Side-chain changes in a minibinder against a Sphingomonas GntR-type protein

The target is an HTH gntR-type domain-containing protein from Sphingomonas.

Target sequence: MQEKWGIERGGRGDPYERAYRGLRRDLVTGAVLPGDQIVVIEAAKRLGISPTPVREALAHLAGERLIEDRRRHGYFVPLPSWFDLVELYDLCELHLVAALREAGRSGASAPVGATEVEATSVQMDPLGEKFAAVMCLSRNTRLVLAGCSFIDCLAAARRFQVGIYGEDEALATLSALLSAGDWRQAVAVLCRILRRCRGHAEPVARAMAAAHRARNRADIV

Starting binder: SVPEYIEEIKKAIKAAKSKKELQKLFATFALAFAEFEETNDDDGEEAKAFIKLLVEFIKKIQQ

Backbone model:
């Protein structure tokens, strides 16, 4: 009798790693709303994983600032302000530009983790996937991990932005430049995209906050 | 008018064929609610209708 196997479904991988990936996927795909509480027991049931590895994964995500640990109140999905979004986009741009400039200095597009990131990364919006691919051009693993954290922090904001304004047409241009290895022109296009993201940040932050307020008001009623 | 807008959104939700389309409608509707709150009494019947529809939206997206 394999009760452990039934609980874990398929028996693949460390339950902690599965909890971490599942929670991160929830954040990136919008399975949870900005400002929502993540309740350990409910998340464990949804993921089909016991509560202990889920709680450990939440603590890890909180250490990465992908989730907020509010002492005595639990774990919460971040709800960035307009100013938070601008600062996050600034940091995101800094890391992306660093990766592109590294690729330009090396003069070669060595296969660095890009396939592995795409194979193991959570399903993300097209711009987020492109940003992650840019980060994976770098051989500096710490830069890649930090950049991908900022990309993931901004996933909800990008979903709201696309909903309000549509997809940025420059994404196709960026994709073509990356495929051609034109790193200098890719930097220029990337910076224009991120300038527009910052320019949209106020209405995006307002929409996310309003959705959260509506959720709270319905719960009180 | 708010009642007409809400009925338009309800029809669009019913016609949507993917979660991606639902997310796009949700973002636009959430911004409209934010703008409504800035210019209207937020405890009236129109505010309650907005909130009810936003919550129904959230439930559909999270399925």
């Amino acid at each position: 009798m394999q009760e452990k196997w039934g609980i874990e479904r398929g028996g693949r991988g460390d339950p902690y790693e599965r909890a971490y990936r599942g929670l991160r996927r929830d954040l990136v795909t919008g399975a949870v709303l900005p400002g929502d509480q993540i309740v350990v027991i409910e998340a464990a049931k949804r993921l089909g994983i016991s509560p202990t590895p889920v709680r450990e994964a939440l603590a890890h995500l909180a250490g990465e600032r992908l989730i907020e640990d509010r002492r005595r109140h639990g774990y919460f999905v971040p709800l960035p302000s307009w100013f938070d979004l601008v600062e996050l986009y600034d940091l995101c741009e800094l890391h992306l530009v660093a990766a592109l400039r590294e690729a330009g200095r090396s003069g070669a597009s060595a296969p660095v983790g890009a396939t592995e990131v795409e194979a193991t990364s959570v399903q993300m919006d097209p711009l987020g996937e492109k940003f992650a691919a840019v980060m994976c051009l770098s051989r500096n693993t710490r830069l890649v991990l930090a950049g991908c954290s900022f990309i993931d922090c901004l996933a909800a904001a990008r979903r709201f932005q696309v909903g309000i304004y549509g997809e940025d047409e420059a994404l196709a241009t960026l994709s073509a430049l990356l495929s051609a290895g034109d790193w200098r022109q890719a930097v220029a296009v990337l910076c224009r995209i991120l300038r527009r993201c910052r320019g949209h940040a106020e209405p995006v932050a307002r929409a996310m906050a309003a959705a959260h307020r509506a959720r709270n008001r319905a719960d009180i009623v | 008018s708010v009642p007409e807008y809400i009925e338009e959104i309800k029809k669009a939700i019913k016609a949507a064929k993917s979660k991606k389309e639902l997310q796009k409608l949700f973002a636009t509707f959430a911004l409209a609610f934010a703008e409504f709150e800035e210019t209207n009494d937020d405890d009236g019947e129109e505010a309650k209708a907005f909130i009810k529809l936003l919550v129904e939206f959230i439930k559909k997206i999270q399925q």

All structures and binding outcomes here are computed predictions, and none comes from an assay.

The first design makes the change Q23M in the binder's second helix, where the glutamine only grazes target R159. The variant is predicted to behave much like the starting binder. Methionine settles against target R159 and F160, but the added contact brings no clear benefit, so the start remains the running best.

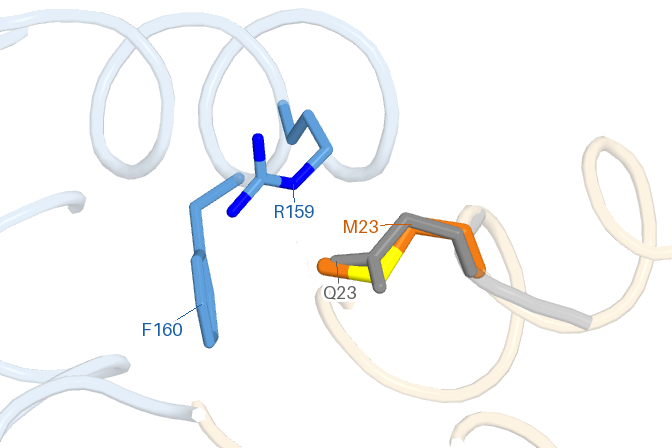
Q23M beside target R159 and F160, with the old side chain in gray, the new one in orange and target residues in blue. Throughout, dashed lines are the polar contacts of just the one model drawn; a bond that most other predictions lack is treated as absent in the text.

Binder F26, in the same helix, rests against target L33, F160 and A211, and the next design tries F26P. Computed scoring places it far below the running best, with no reliable bound arrangement. Proline removes the aromatic ring and tends to disrupt a helix, and either could be responsible.

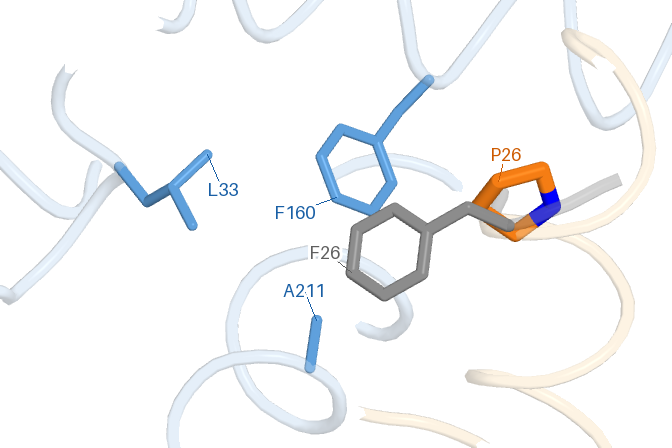
F26P with target L33, F160 and A211.

L31M and E37M come together in the second helix. Binder L31 lies against target I164, P203, R206 and A207, while E37 forms salt bridges with target R213 and R217. The predicted effect on binding is strongly negative, and the binder cannot be placed with confidence. Losing the acid is a plausible cause, though the pair cannot be separated here.

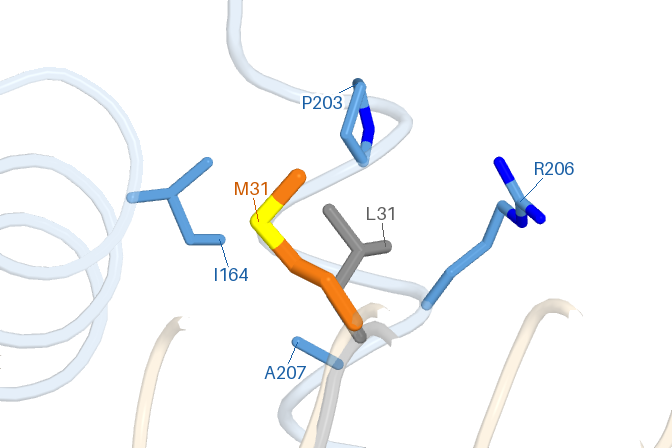
L31M, laid onto the earlier design's pose, with target I164, P203, R206 and A207.

Another design pairs F33I with E38D. Binder F33 covers target A210 and A214, and E38 makes a salt bridge with target R206. The variant is modelled as a severely compromised binder with no dependable pose. Isoleucine may cover the alanines less well than a flat ring, or the shorter acid may struggle to reach its partner.

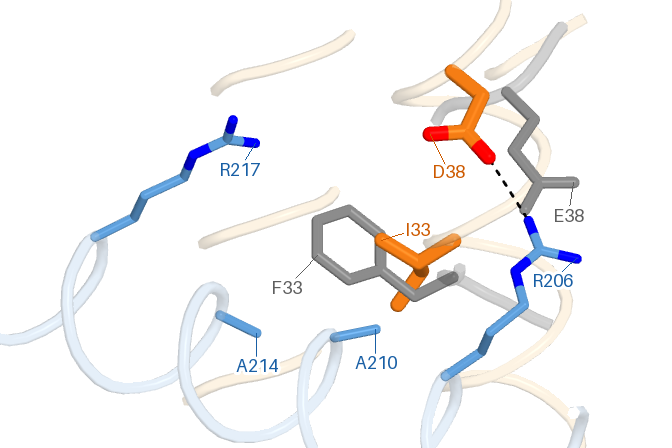
F33I and E38D with target R206, A210, A214 and R217.

E37L puts leucine in place of the binder glutamate that bridges target R213 and R217. The prediction ranks it far beneath the running best and leaves its position on the target uncertain. Leucine suits a helix but cannot pair with arginine's charge, so the missing salt bridges are the likely problem.

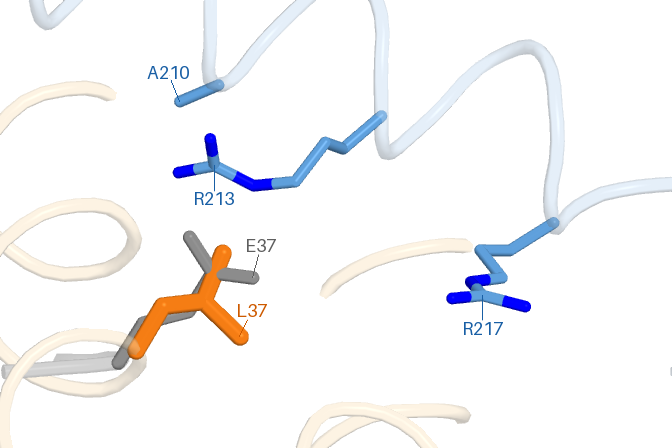
E37L with target A210, R213 and R217.

A30V and V55R alter the second and third helices at once. Binder A30 sits against target A207, and V55 against target A218. The expected effect on binding is heavily negative, and no convincing complex emerges. Valine might crowd a tight spot, or arginine might be ill suited to a small nonpolar contact, but neither is tested alone.

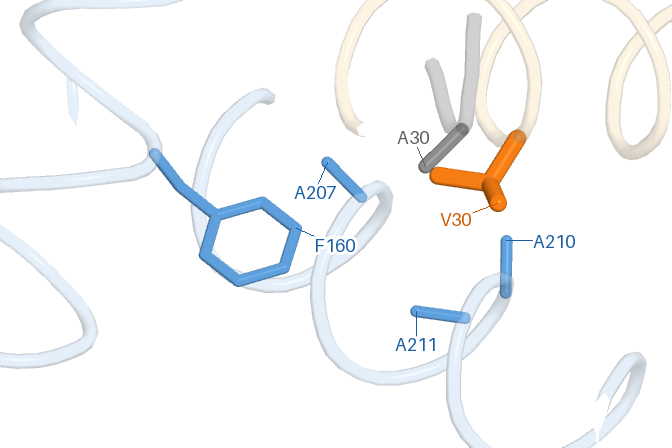
A30V with target F160, A207, A210 and A211.

With E37A, the binder's partner for target R213 and R217 shrinks to a methyl group. This variant is predicted to be a much poorer binder, again without a trustworthy pose. Since a small side chain fares like leucine, the absent acid looks a better explanation than crowding.

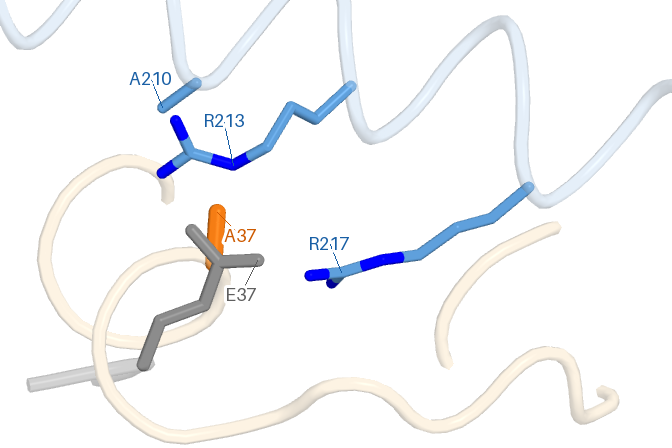
E37A with target A210, R213 and R217.

Next come F33M and I58Y. Binder F33 lies over target A210 and A214, while I58, in the third helix, contacts target L33 and R215. Computed scoring puts the pair well below the running best, and the docking is unreliable. Flexible methionine may be a poor substitute for the ring, or tyrosine may fit badly at 58.

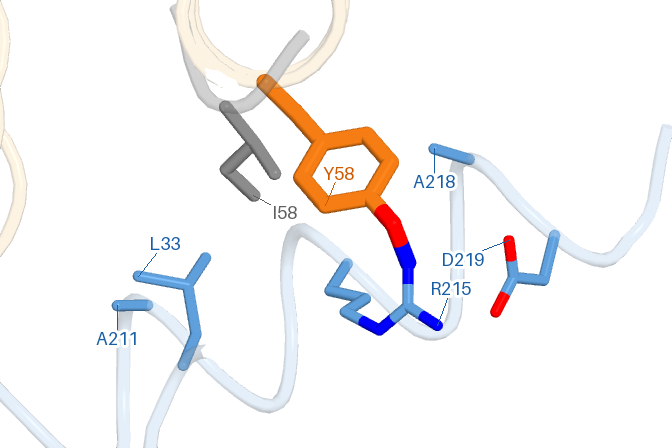
I58Y with target L33, A211, R215, A218 and D219.

F26Y and L31F enlarge two binder residues. F26 touches target L33, F160 and A211, and L31 touches target I164, P203, R206 and A207. The predicted effect on binding is negative. Y26 keeps all three partners, while F31 keeps all but R206. Elsewhere, binder Q23 gains a hydrogen bond to the backbone of target T29, and binder E35 a salt bridge with R206. The larger side chains may shift the helix unfavorably, although either change could be the cause.

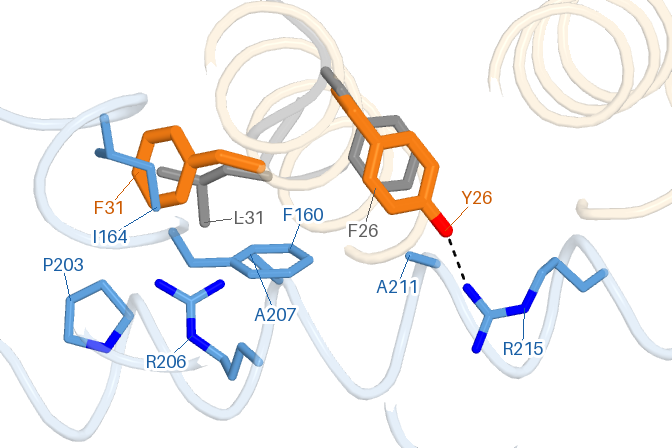
L31F and F26Y with target F160, I164, P203, R206, A207, A211 and R215.

E37Q swaps the binder acid facing target R213 and R217 for an amide of nearly the same shape. The variant is modelled as a badly compromised binder whose placement is uncertain. Glutamine can still hydrogen bond, so this is the clearest sign that the negative charge itself matters.

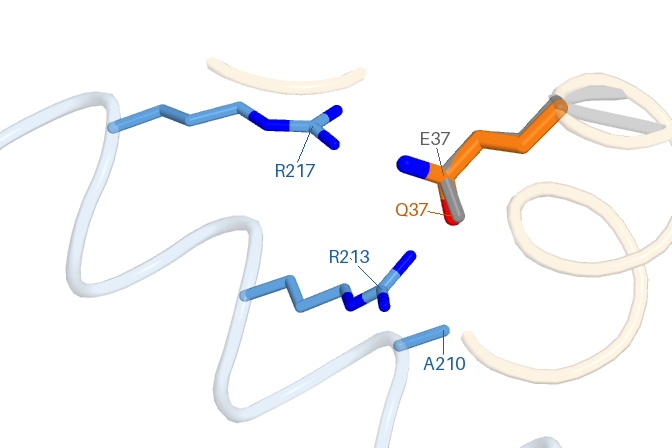
E37Q with target A210, R213 and R217.

L31Y changes only the binder leucine that meets target I164, P203, R206 and A207. The prediction places it below the running best. Like phenylalanine, tyrosine keeps three of these partners and loses R206. Binder Q23 again bonds to the backbone of target T29, and binder K24 gains contact with target V162. Both designs with a ring at 31 fall behind, suggesting that leucine's shape suits this patch better.

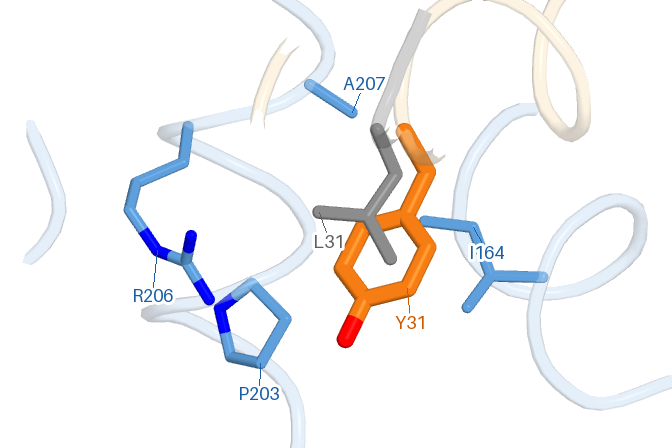
L31Y with target I164, P203, R206 and A207.

Binder E35, in the second helix, only brushes target R206, and this design tries E35N. The predicted effect on binding is positive. Asparagine forms a hydrogen bond with R206, perhaps because its shorter side chain is better positioned for an arginine that binder E38 already pairs with. E35N is carried forward in the new running best.

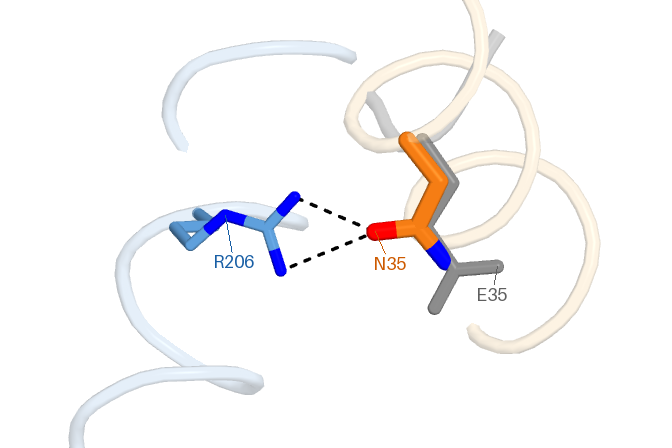
E35N with target R206.

F33E puts an acid where the binder's ring covers target A210 and A214. The variant is predicted to be a far weaker binder, with no credible pose. Arginines lie nearby, but the immediate partners are alanines, which probably give a charged group nothing in return for shedding its water.

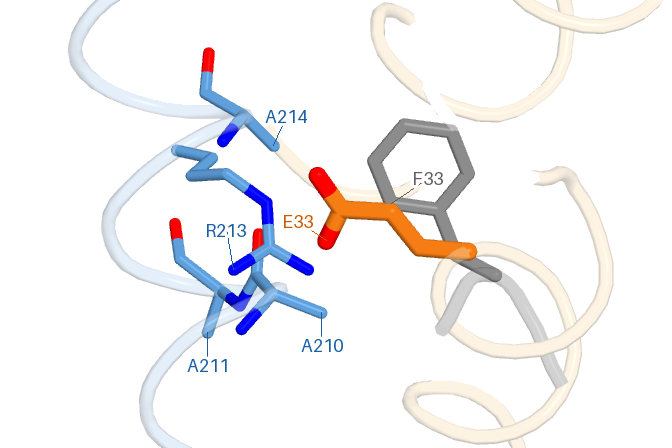
F33E, laid onto the earlier design's pose, with target A210, A211, R213 and A214.

K20D and T28Q both fall in the second helix. Binder K20 has a salt bridge with target E167, and T28 hydrogen bonds to the backbone of target G163. Computed scoring places the pair above the running best, and both changes are kept. D20 has no lasting target contact, while Q28 preserves the backbone bond. The salt bridge appears dispensable, but the contacts do not explain the gain or show which change supplies it.

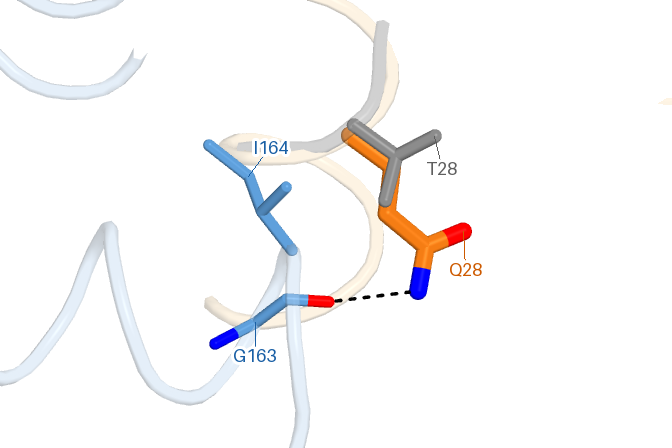
T28Q with target G163 and I164.

I58R replaces the binder isoleucine lying against target L33 and R215. The expected effect on binding is positive, making this the running best. Arginine keeps both contacts and adds a salt bridge with target D36. Binder Q62 gains contact with target L33 but loses its hydrogen bond to R215, and binder V55 leaves target A218. The new bridge seems to outweigh those losses and the like charge of nearby R215.

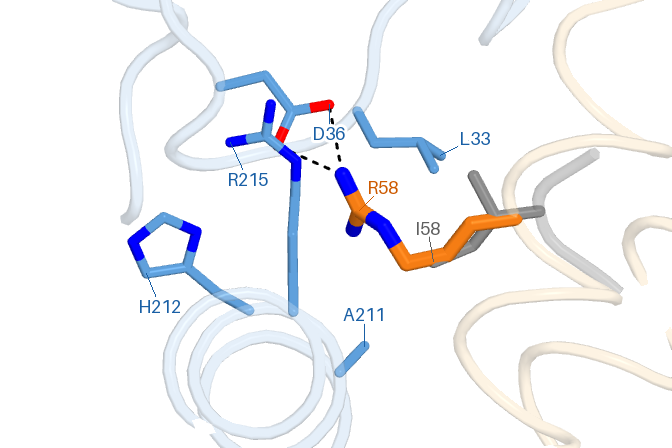
I58R with target L33, D36, A211, H212 and R215.

F26G is then combined with R58K. Binder F26 contacts target L33, F160 and A211, while R58 rests on target L33 and R215 and pairs with D36. The variant is modelled as a greatly compromised binder. G26 makes no steady contact, and K58 only skims R215. Binder A30 picks up target A211, but binder Q28, I51 and Q62 lose their packing against G163, A218 and L33, respectively. Removing the ring and losing the salt bridge probably both hurt, in unknown proportions.

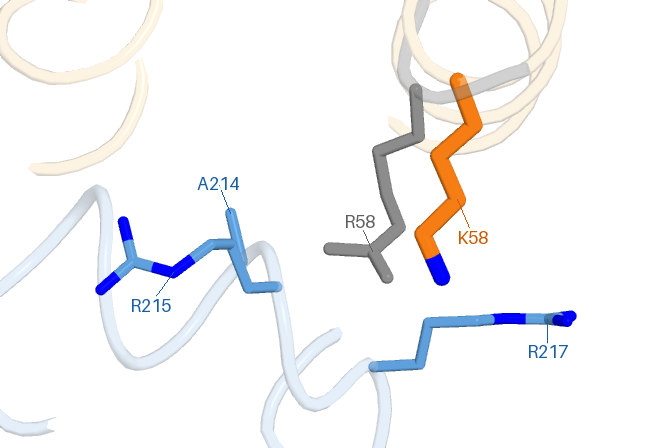
R58K, with the old binder laid onto the new pose, near target A214, R215 and R217.

I51V trims a residue in the binder's third helix that touches target A214, R217 and A218. The prediction puts it about level with the running best, which stays unchanged. Valine retains only R217, but binder V55 regains contact with A218, which may compensate.

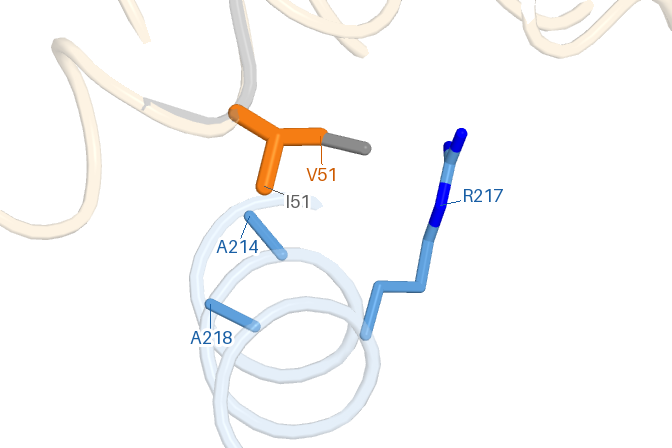
I51V with target A214, R217 and A218.

F33Y and E38D alter the binder ring over target A210 and A214 and the acid paired with target R206. The predicted effect on binding is neutral, and neither change is kept. Y33 still covers both alanines, and D38 still makes the salt bridge. Because aspartate is tolerated here, F33I becomes the likelier cause of the earlier F33I and E38D result, although the surrounding sequence has since changed.

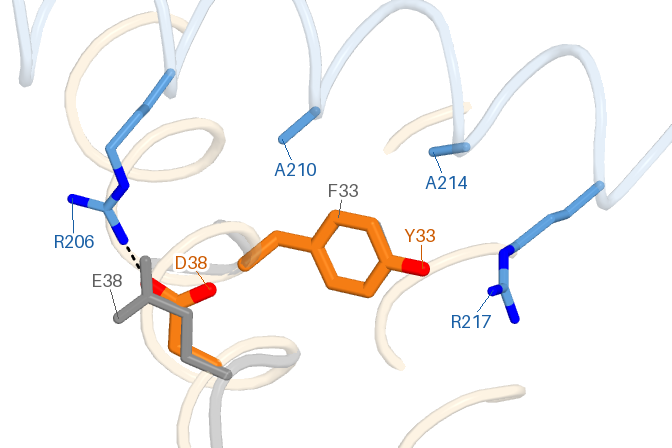
F33Y and E38D with target R206, A210, A214 and R217.

The best design overall carries K20D, T28Q, E35N and I58R. It is predicted to bind far better than the start, and its interface is modelled with confidence.

Final binder: SVPEYIEEIKKAIKAAKSKDELQKLFAQFALAFANFEETNDDDGEEAKAFIKLLVEFRKKIQQ

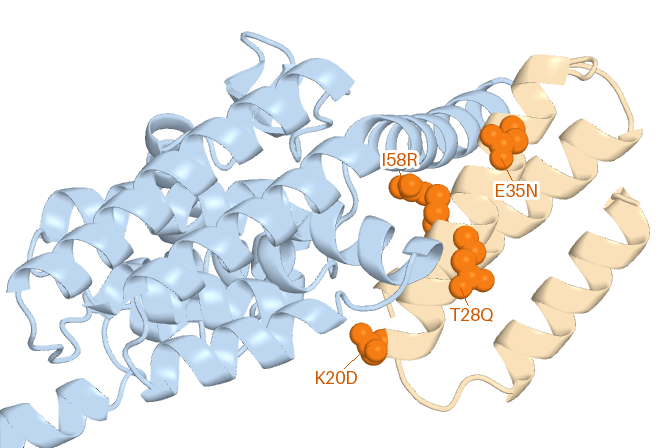
The final complex, with the target in pale blue, the binder in pale orange and the side chains that differ from the start as orange spheres.

For this target, the predictions favor a nonpolar center flanked by well-placed polar partners. Binder F26 sits on target L33, F160 and A211, and L31 on I164, P203 and A207. Binder position 33 seems to need an aromatic ring, phenylalanine or tyrosine, over target A210 and A214. Small A30 meets target A207, while binder I51 and L54 add cover around target A214, with valine tolerated at 51.

Around that center, the strongest preference is for glutamate at binder 37, facing target R213 and R217. Target R206 accepts either acid at binder 38 and favors asparagine over glutamate at 35. Arginine at binder 58 combines packing on target L33 with a salt bridge to D36. Binder Q28 bonds to the backbone of target G163, though its benefit is seen only alongside K20D.

The predictions argue against neutralizing binder 37, putting an acid at 33, an aromatic ring at 31 or proline at 26. Glycine at 26, valine at 30, isoleucine or methionine at 33, arginine at 55, and tyrosine or lysine at 58 also deserve caution, but each appears only in a paired change, so its own cost is uncertain.